Reading a Nanobody Interface, Mutation by Mutation

The target is a thioredoxin-dependent peroxiredoxin from leotiomyceta, a large group of fungi; the sequence may be one domain of it.

Target sequence: MEAVAGDDTSGVGNKTGDAVDLAGFGGEVETHDGKKVTLKQLVEESEAGVVLFTYPKASTPGCTTQACLFRDGYTSLTTTGLSIYGLSSDSPKANTTFATKQKLSYTLLCDPSSTLIKAIGMQKTPKGTKRGVFVIGKDGKVLAAEAGGPQATVDIVKGVVDGMAGGKGAAGVDAAEGKKEAEVAGEVADTAATLDKTDE

Starting nanobody, numbered sequentially like the target: QVQLQESGGGLVQPGGSLRLSCAASGDISSIRVMGWYRQSPGKQRELVATILRSGFAHHVYSVKGRFTISRENAKNAWYLQMNSLKPEDTGVYYCHAFLSGRRESWGQGTQVTVSS

Folding the sequences together gives this model.
């Protein structure tokens, strides 16, 4: 019965443009090193927002390709202050093995109950996790939410970073850092855009 | 143009500490992200830590809790404090600047050797 329980994850917050109330959204997940976290906490800790890339199963070829693309592009994808996390239903042990073997530069989130995976629209029916990417800003607005192949998920984040660099700036950047260092480095290496005018 | 010069490498026993320094000169205002990378023989150069102009820092998981990237604005210097060093941390450590205009600058590298 879909009207049961008041589950705030029933289809809201899984599409580009949605405004998400992060309280309770996606439930609690675990970092691959065993720390319990929520998406709300991760957004609060970020400078400009959070990227969650999703994958069906750690240490498989497609998931390895995707994770390595995010690893290799880490600096350019985070110039505007986005924080990148991997997300799957794998155990902390399996994701730790994956991160260690592939020398990943970011944390993997473990969601065996798929509460966050479902909330962001990446759960397969009847079972499993889609490969995709979900990007959310400091203000709770969904900047991207799409399924796709390994390269496509990276390209989507590049597009979000381009939009942030294109003169809008990162929403909530000043609030995120709470300091005067609001130098949004909206540099996008893959677009050849120059940032001569961004800040000194 | 930005020039980067690392220092502070050396030989240290497992469990020991080192502090790497990176001095930057030239067009400092063009630096968007500073980072430390390392390369073991026969392996790819890998990211260790980054710090944005805002001071927001990121450390890769393998060094989290042991290494700390920091900056000293008055000296145009960045540091990597390395504690609880392991033999697996052995390698050449490079200071890296990601600059405006999609340019990058690398230091020459400083050797860190962790062995008994």
């Amino acid at each position: 019965m879909e009207a049961v329980a008041g589950d705030d994850t029933s289809g809201v917050g899984n599409k580009t443009g949605d405004a998400v109330d992060l309280a309770g959204f996606g439930g609690e997940v675990e970092t691959h090193d065993g720390k319990k976290v929520t998406l709300k906490q991760l957004v609060e800790e970020s400078e400009a927002g959070v990227v969650l890339f999703t994958y069906p199963k750690a240490s498989t070829p497609g998931c390895t390709t995707q994770a390595c693309l995010f690893r290799d592009g880490y600096t350019s994808l985070t110039t505007t202050g986005l924080s990148i996390y991997g997300l799957s239903s794998d155990s902390p042990k399996a994701n730790t093995t994956f991160a260690t073997k592939q020398k990943l530069s970011y944390t993997l989130l473990c969601d065996p109950s798929s509460t966050l995976i479902k909330a962001i629209g990446m759960q397969k029916t009847p079972k499993g996790t889609k490969r995709g990417v979900f990007v959310i800003g400091k203000d709770g607005k969904v900047l991207a939410a799409e399924a796709g192949g390994p390269q496509a998920t990276v390209d989507i984040v590049k597009g979000v970073v381009d939009g942030m660099a294109g003169g809008k700036g990162a929403a909530g950047v000043d609030a995120a850092e709470g300091k005067k260092e609001a130098e949004v480095a909206g540099e996008v290496a893959d677009t050849a855009a120059t940032l001569d005018k961004t800040d000194e | 143009q930005v020039q980067l010069q690392e220092s502070g490498g050396g030989l240290v026993q497992p469990g020991g500490s080192l502090r790497l320094s990176c001095a930057a000169s030239g067009d400092i205002s063009s630096i968007r992200v500073m980072g430390w990378y390392r390369q073991s023989p026969g392996k790819q150069r890998e990211l260790v830590a980054t710090i944005l102009r805002s001071g927001f820092a990121h450390h890769v998981y393998s060094v989290k809790g042991r290494f700390t990237i920091s900056r000293e604005n008055a000296k145009n210097a960045w540091y990597l404090q390395m504690n609880s060093l392991k033999p697996e941390d052995t390698g050449v450590y490079y200071c890296h600047a990601f600059l405006s205009g999609r340019r990058e600058s690398w230091g020459q590298g400083t050797q860190v050797t962790v062995s008994s």

Every structure here is modelled, and every effect on binding comes from a computed score of the interface, not from a laboratory measurement.

1. Problem: The baseline, for now the starting design, is given Ser29Lys + Ser54Asn + Phe56Lys. Ser29, in CDR1, lies loosely near the target's Glu200. In CDR2, Ser54 hydrogen-bonds to the target's Glu47, and Phe56 packs against Ser46 and Glu47. True or false: the triple mutation is predicted to strengthen binding to the target.
Solution: False; predicted binding gets much weaker, and the baseline stays. The model settles on no trustworthy pose, so no new contacts can be read. Lysine lacks the aromatic surface of Phe56, which may matter, but three changes share the blame.

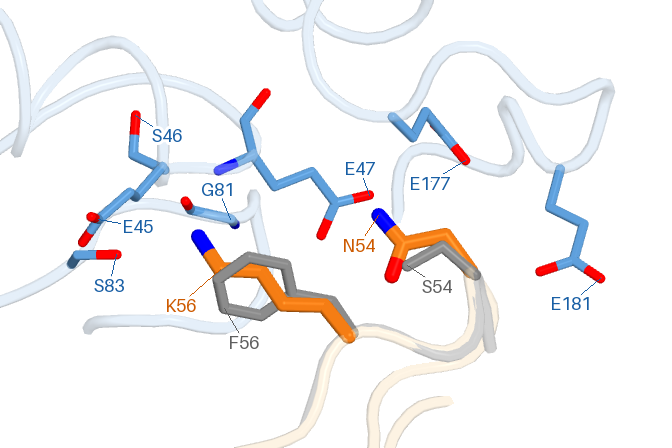
Ser54Asn and Phe56Lys laid onto the earlier design's pose, with old side chains gray, new ones orange, and target residues including Glu45, Ser46, Glu47 and Gly81 blue. In every panel, a dashed line is a polar contact in that particular model; the discussion ignores those that don't recur across predictions.

2. Problem: Ser54Phe + Gly55Asp + Arg102Tyr is tried on the unchanged baseline. Ser54 holds its hydrogen bond to the target's Glu47, while Gly55 in CDR2 and Arg102 in CDR3 have no steady partner. Should this set be considered a predicted gain-of-binding variant?
Solution: No, it is expected to lose binding, and by a wide margin. The baseline is kept. The variant's pose is too uncertain to interpret. Asp55 adds a negative charge next to a residue that touches acidic Glu47, which is one possible cost; the bulk of Phe54 is another.

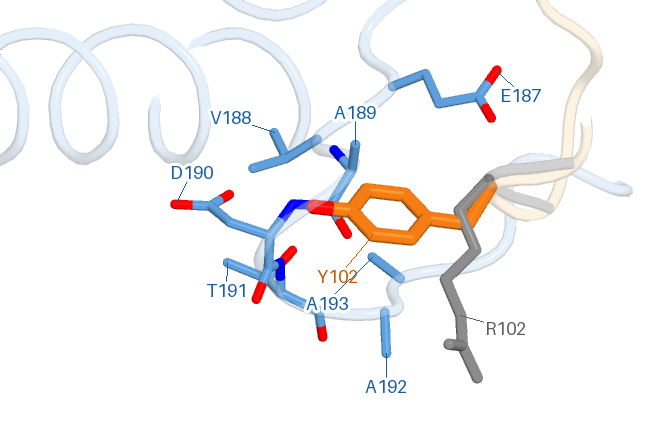
Arg102Tyr laid onto the earlier design's pose, near target residues Glu187, Val188, Ala189 and Asp190.

3. Problem: Next comes Ser54Asn + Arg102Asp. In the baseline, Ser54 bonds to the target's Glu47 and Arg102 touches nothing steadily. Does the Ser54Asn + Arg102Asp variant still hold onto the target as well as before, by prediction?
Solution: No, it is predicted to hold on far less well, so the baseline does not move. Again the model offers no reliable pose. Arg102Asp turns a positive charge into a negative one, a plausible liability, but the baseline contacts do not explain so large a drop. Asn54 has now featured in two losing sets without being tested alone.

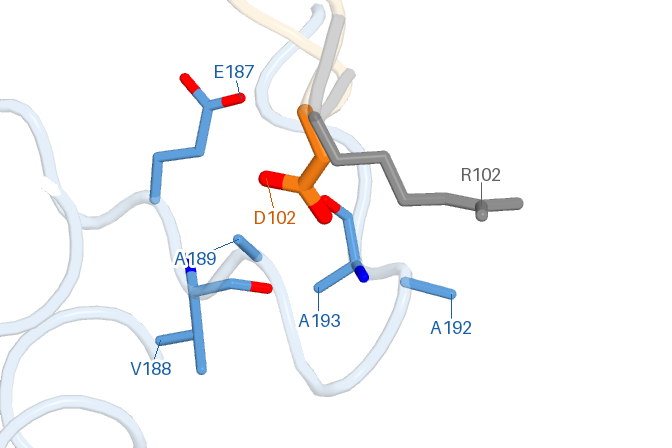
Arg102Asp laid onto the earlier design's pose, near target residues Glu187, Val188, Ala189 and Ala192.

4. Problem: The baseline receives Ser29Gly + Ser54Gly + Gly101Asn. Ser29 sits loosely near the target's Glu200, Ser54 hydrogen-bonds to Glu47, and Gly101, in CDR3, has no steady contact. What happens to predicted binding in this variant?
Solution: It likely stays put, and none of the three mutations is carried forward. The pose shifts. Gly54 only grazes Glu47, while Gly29 and Asn101 find no steady partner. The Ser54 hydrogen bond therefore looks dispensable, unless another change quietly compensates for its loss.

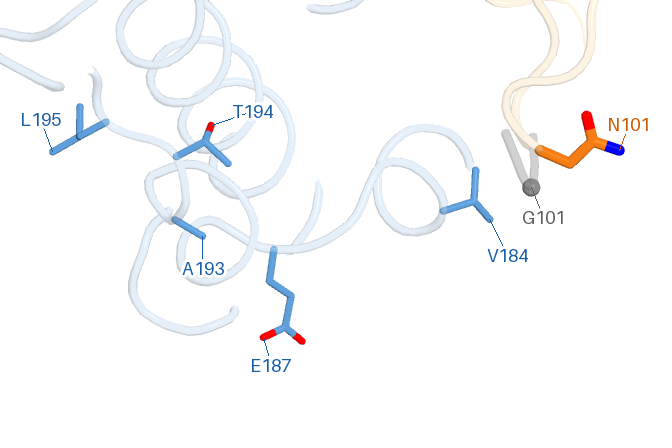
Gly101Asn, with target residues Val184, Glu187, Ala193 and Thr194 drawn nearby.

5. Problem: Arg32Leu + Leu52Ile + Phe98Tyr changes all three CDRs. Arg32 is loosely near the target's Thr198 and Glu200; Leu52 lies lightly against Glu47, Thr78 and Gly81; Phe98 packs on Thr75 and Thr79. True or false: this set is predicted to strengthen binding.
Solution: True, predicted binding improves, and all three mutations enter the baseline. In a shifted pose, Leu32 packs on Thr79, Ile52 keeps its light contacts and reaches Thr79, and Tyr98 covers Thr75, Ser76 and Thr79. Leucine's nonpolar side chain probably suits the methyl group of Thr79 better than a charged arginine does, though the gain belongs to the set.

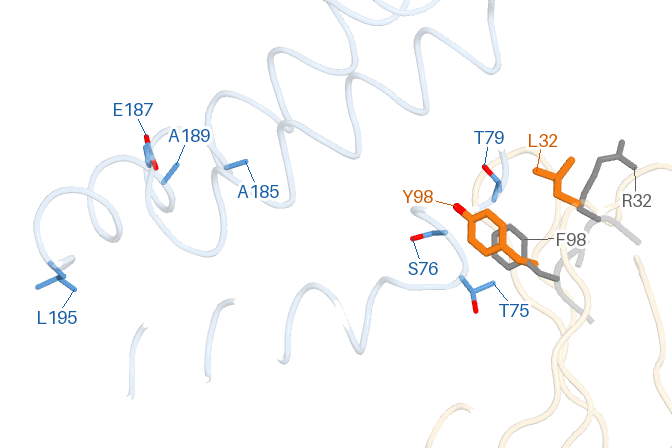
Arg32Leu and Phe98Tyr, with target residues Thr75, Ser76 and Thr79 among those drawn.

6. Problem: The new baseline is given Phe56Trp + Tyr98Arg. Phe56 packs on the target's Ser46 and Glu47, and Tyr98 on Thr75, Ser76 and Thr79. Should the pair be considered a predicted gain-of-binding variant?
Solution: No, it is expected to lose a great deal of binding. The baseline stands. No dependable pose emerges. Arg98 gives up an aromatic ring that lay against three target residues, a likely part of the problem, but the larger ring at position 56 cannot be cleared.

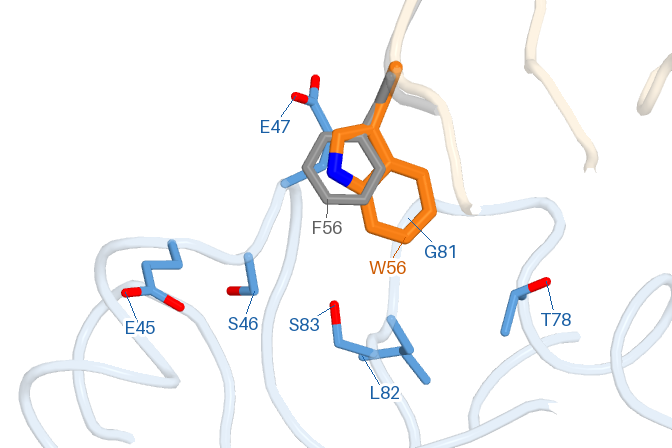
Phe56Trp laid onto the earlier design's pose, near target residues Glu45, Ser46, Glu47 and Gly81.

7. Problem: Thr50Arg is made alone. Thr50, in CDR2, lightly touches the target's Tyr74 and Thr75. Does the Thr50Arg variant still hold onto the target as well as before, by prediction?
Solution: No, it is predicted to hold on much less well, and Thr50 stays in the baseline. Arg50 does gain a hydrogen bond to Thr78, but the whole pose shifts. As a single mutation, this round pins the loss on position 50. A long, charged side chain probably fits poorly where a small one sat, and one new bond does not repay that.

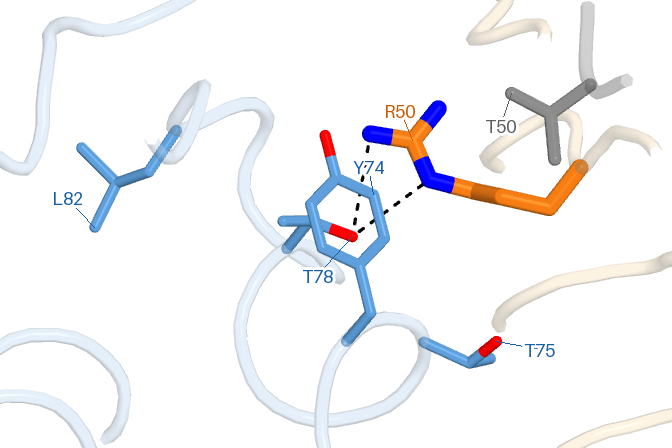
Thr50Arg, with target residues Tyr74, Thr75, Thr78 and Leu82.

8. Problem: Val33Tyr + Tyr98Thr is tried. Val33, in CDR1, packs on the target's Thr75 and Thr79, next to the patch that Tyr98 covers across Thr75, Ser76 and Thr79. What happens to predicted binding in the double variant?
Solution: It likely goes down, and steeply, so the baseline is unchanged. The model cannot place the variant with confidence. Thr98 has no aromatic ring to spread over the patch, while Tyr33 adds bulk. Either could be the cause, and this round cannot separate them.

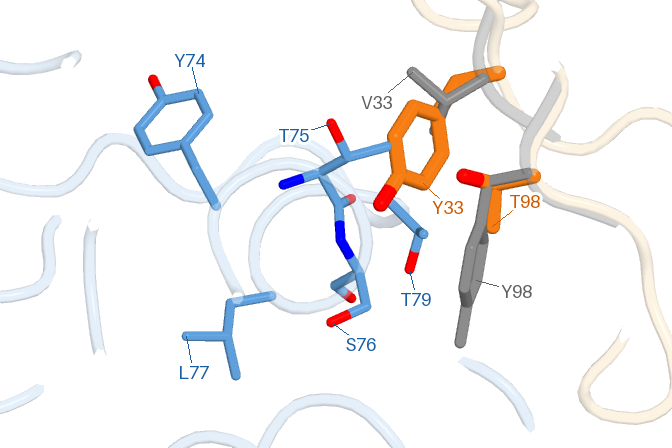
Val33Tyr and Tyr98Thr laid onto the earlier design's pose, near target residues Tyr74, Thr75, Ser76 and Thr79.

9. Problem: The baseline takes Thr50Phe + Phe56His + Arg102Lys. Thr50 lightly touches the target's Tyr74 and Thr75, Phe56 packs on Ser46 and Glu47, and Arg102 now forms a salt bridge with Asp162. True or false: the triple mutation is predicted to strengthen binding.
Solution: False; predicted binding becomes far weaker, and nothing is carried forward. The pose is unresolved. Lys102 keeps the positive charge, so charge alone does not explain the drop. Another large residue at position 50 is a reasonable suspect after Thr50Arg, though not an isolated one.

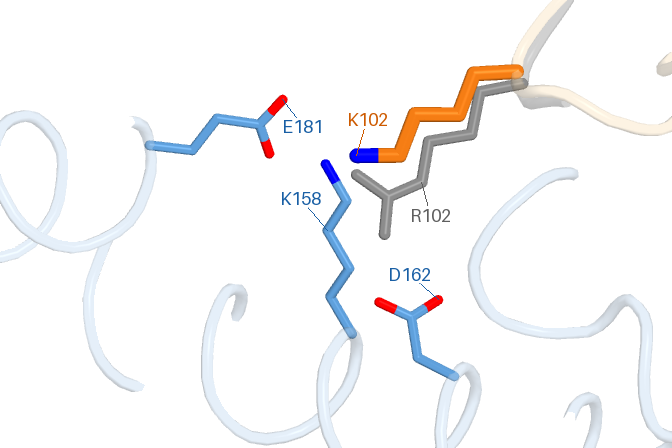
Arg102Lys laid onto the earlier design's pose, near target residues Lys158, Asp162 and Glu181.

10. Problem: Arg102Tyr is made on its own. In the baseline, Arg102 forms a salt bridge with the target's Asp162. Should Arg102Tyr be considered a predicted gain-of-binding variant?
Solution: Yes, it is expected to gain binding, and Tyr102 joins the baseline. The salt bridge goes, the pose shifts, and Tyr102 packs on Lys158 and Ala170. The tyrosine ring probably gains enough from this packing to offset the lost charge pair.

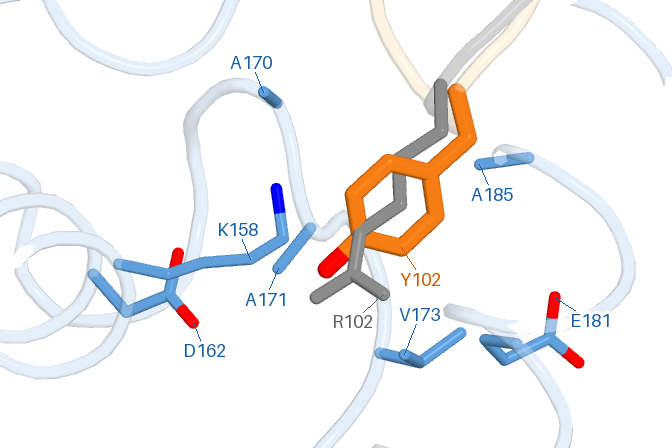
Arg102Tyr, with the old binder laid onto the new pose, near target residues Lys158, Asp162, Ala170 and Ala171.

11. Problem: Gly101Val + Tyr102Ile + Glu104Tyr reworks CDR3. Gly101 lies loosely near the target's Gly169, Ala170 and Ala171; Tyr102 packs on Lys158 and Ala170; Glu104 has no steady contact. Does this variant still hold onto the target as well as before, by prediction?
Solution: No, it is predicted to hold on far less well, and the baseline remains. No clear pose is found. Ile102 is still nonpolar but loses the aromatic ring, which may weaken the packing; the other two changes could contribute just as much.

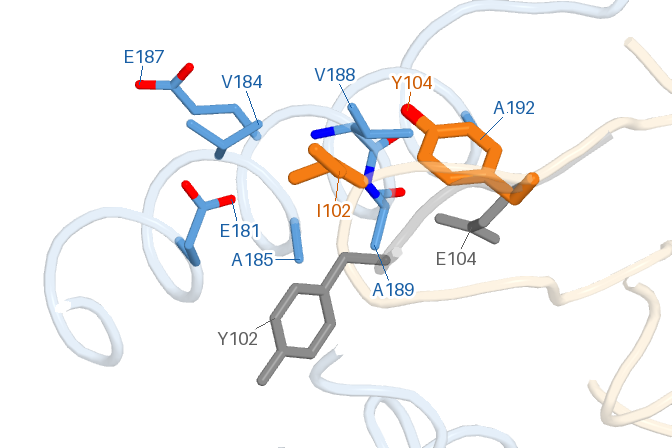
Tyr102Ile and Glu104Tyr laid onto the earlier design's pose, near target residues Glu181, Val184, Ala185 and Glu187.

12. Problem: The next pair is Val33Ser + His58Ile. Val33 packs on the target's Thr75 and Thr79. His58, in CDR2, packs on and hydrogen-bonds to Tyr74, and its side chain also bonds to the backbone of Ser105. What happens to predicted binding in this variant?
Solution: It likely goes down sharply, leaving the baseline as it was. The variant has no pose worth reading. Isoleucine's side chain cannot form hydrogen bonds, so both of His58's would be lost, a likely contributor alongside the change at position 33.

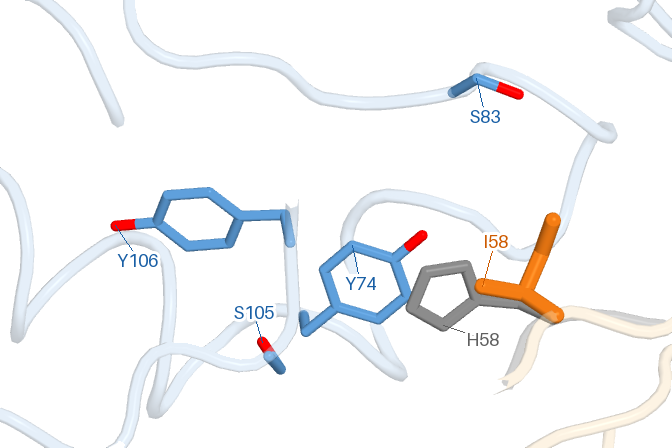
His58Ile laid onto the earlier design's pose, near target residues Tyr74, Ser83, Ser105 and Tyr106.

13. Problem: Val33Ala + Tyr102Arg trims one side chain and restores the starting residue at another. Val33 packs on the target's Thr75 and Thr79, and Tyr102 on Lys158 and Ala170. True or false: the pair is predicted to strengthen binding.
Solution: True, predicted binding improves, and both mutations enter the baseline. The pose shifts again. Ala33 only skims Thr75 and Thr79, Arg102 recovers its salt bridge with Asp162, and the unchanged Thr50 now packs on Thr75. The opposite charges of Arg102 and Asp162 probably help, but the two mutations share the credit.

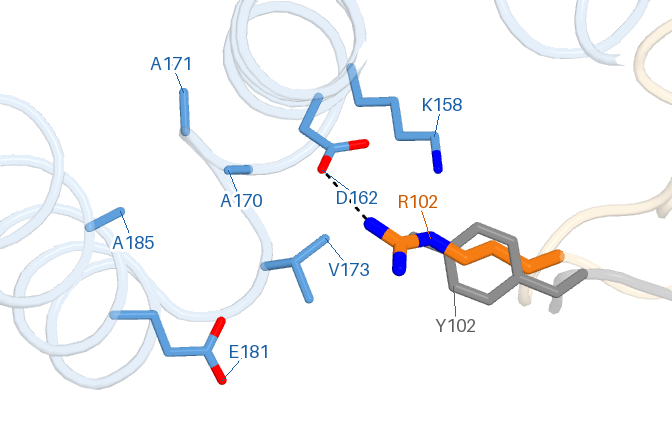
Tyr102Arg, with target residues Lys158, Asp162, Ala170 and Ala171.

14. Problem: Ala33Val + Ile52Phe + Ser54Ile enlarges three side chains. Ala33 lightly touches the target's Thr75 and Thr79, Ile52 packs on Thr79, and Ser54 sits loosely by Glu47. Should this set be considered a predicted gain-of-binding variant?
Solution: No, a large loss of binding is expected, and the baseline is retained. The model reaches no firm pose. Added bulk at three neighboring points of contact is the simplest suspicion, but which one matters most is unknown.

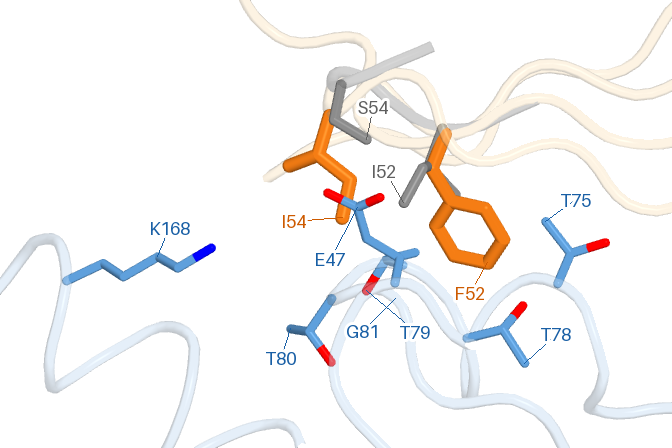
Ile52Phe and Ser54Ile laid onto the earlier design's pose, near target residues Glu47, Thr78, Thr79 and Gly81.

15. Problem: Ile52Tyr + Ser54Arg is tried. Ile52 packs on the target's Thr79, and Ser54 lies loosely by Glu47. Does the variant still hold onto the target as well as before, by prediction?
Solution: No, it is predicted to hold on much less well, so neither mutation is kept. Tyr52 packs on Thr78 and Thr79 and hydrogen-bonds to Thr78, Arg54 brushes Thr80, and Tyr98 gains packing on Thr75. But the pose shifts, and the binder's Tyr37 loses its hydrogen bond to Thr75, Leu47 its packing on Tyr74, and Thr50 its packing on Thr75. The larger side chains probably displace more than they add.

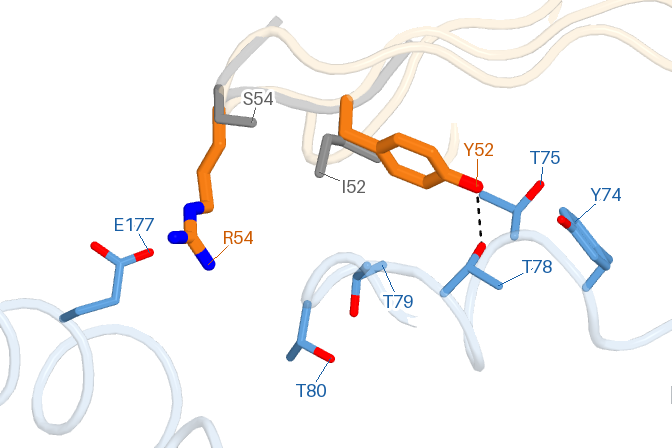
Ile52Tyr and Ser54Arg, with the old binder laid onto the new pose, near target residues Tyr74, Thr75, Thr78 and Thr79.

16. Problem: Leu32Met + Thr50His + Ser54Ala is made on the same baseline. Leu32 packs on the target's Thr79, Thr50 on Thr75, and Ser54 sits loosely near Glu47. What happens to predicted binding in this variant?
Solution: It likely goes down a great deal, and the baseline holds. Met32 still packs on Thr79 and Ala54 stays near Glu47. His50 packs on Tyr74 and Thr75 and hydrogen-bonds to Thr75 and Thr78. In the shifted pose, however, Phe56 loses its packing on Ser46 and His58 its hydrogen bond to Tyr74. The larger residue at position 50 may cost more than its own contacts return.

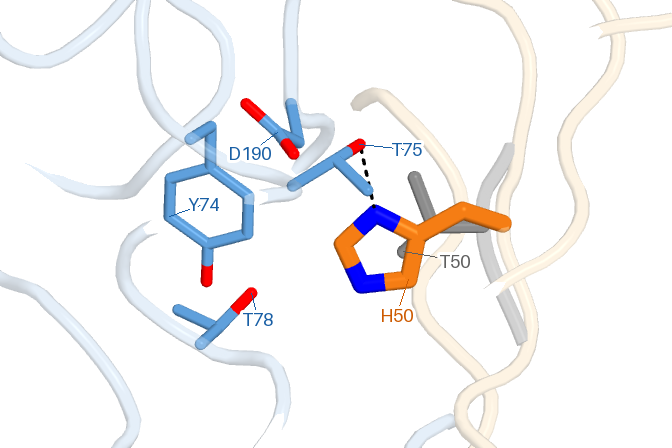
Thr50His, with the old binder laid onto the new pose, near target residues Tyr74, Thr75, Thr78 and Asp190.

The best design overall is the baseline set in round 13. It differs from the start by Arg32Leu + Val33Ala + Leu52Ile + Phe98Tyr, with Arg102 back to its original identity, and it is predicted to bind far better than the start.

Final nanobody: QVQLQESGGGLVQPGGSLRLSCAASGDISSILAMGWYRQSPGKQRELVATIIRSGFAHHVYSVKGRFTISRENAKNAWYLQMNSLKPEDTGVYYCHAYLSGRRESWGQGTQVTVSS

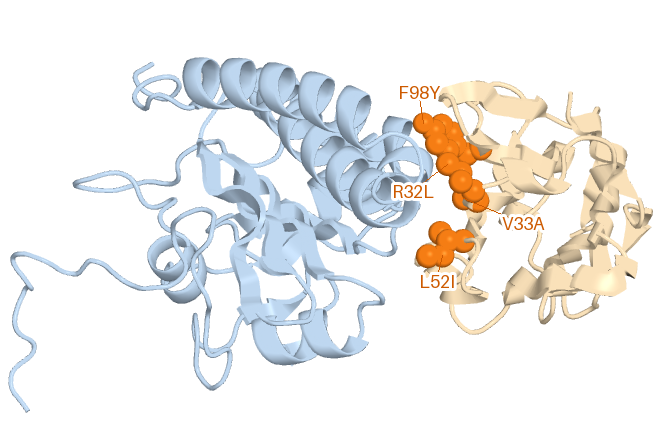
The whole final complex, with the target pale blue, the binder pale orange, and the side chains that differ from the start as orange spheres.

What does this target want from a binder? The predictions favor close, mostly uncharged contact with the target's Tyr74 to Thr79 stretch, supported at the edges by Ser46, Glu47, Ser105 and Asp162. At position 98 they favor an aromatic residue: tyrosine belongs to a winning set, while arginine and threonine appear only in losing ones. Leucine at 32 and isoleucine at 52 offer nonpolar packing on Thr79, and alanine suits 33.

Position 50 should stay small. Arginine fails there alone, and phenylalanine and histidine fail in company. Position 54 tolerates glycine, while every set with a larger residue there loses; alanine also sits in a losing set, so size is not a proven rule. Phe56 and His58 are best kept, since each set that replaces them loses, though neither was tested alone. Position 102 accepts arginine, paired with Asp162, or tyrosine, packed on Lys158 and Ala170; its neighbors decide which serves better. From the framework, Tyr37, Leu47 and Val60 add contacts worth protecting, while Lys43 lies near the target's Lys103, a like-charge pairing that no round tested.

The main thing to avoid is judging a mutation by its own new contacts. Arg50, His50 and Tyr52 all gain hydrogen bonds, yet their variants are predicted to bind far less well.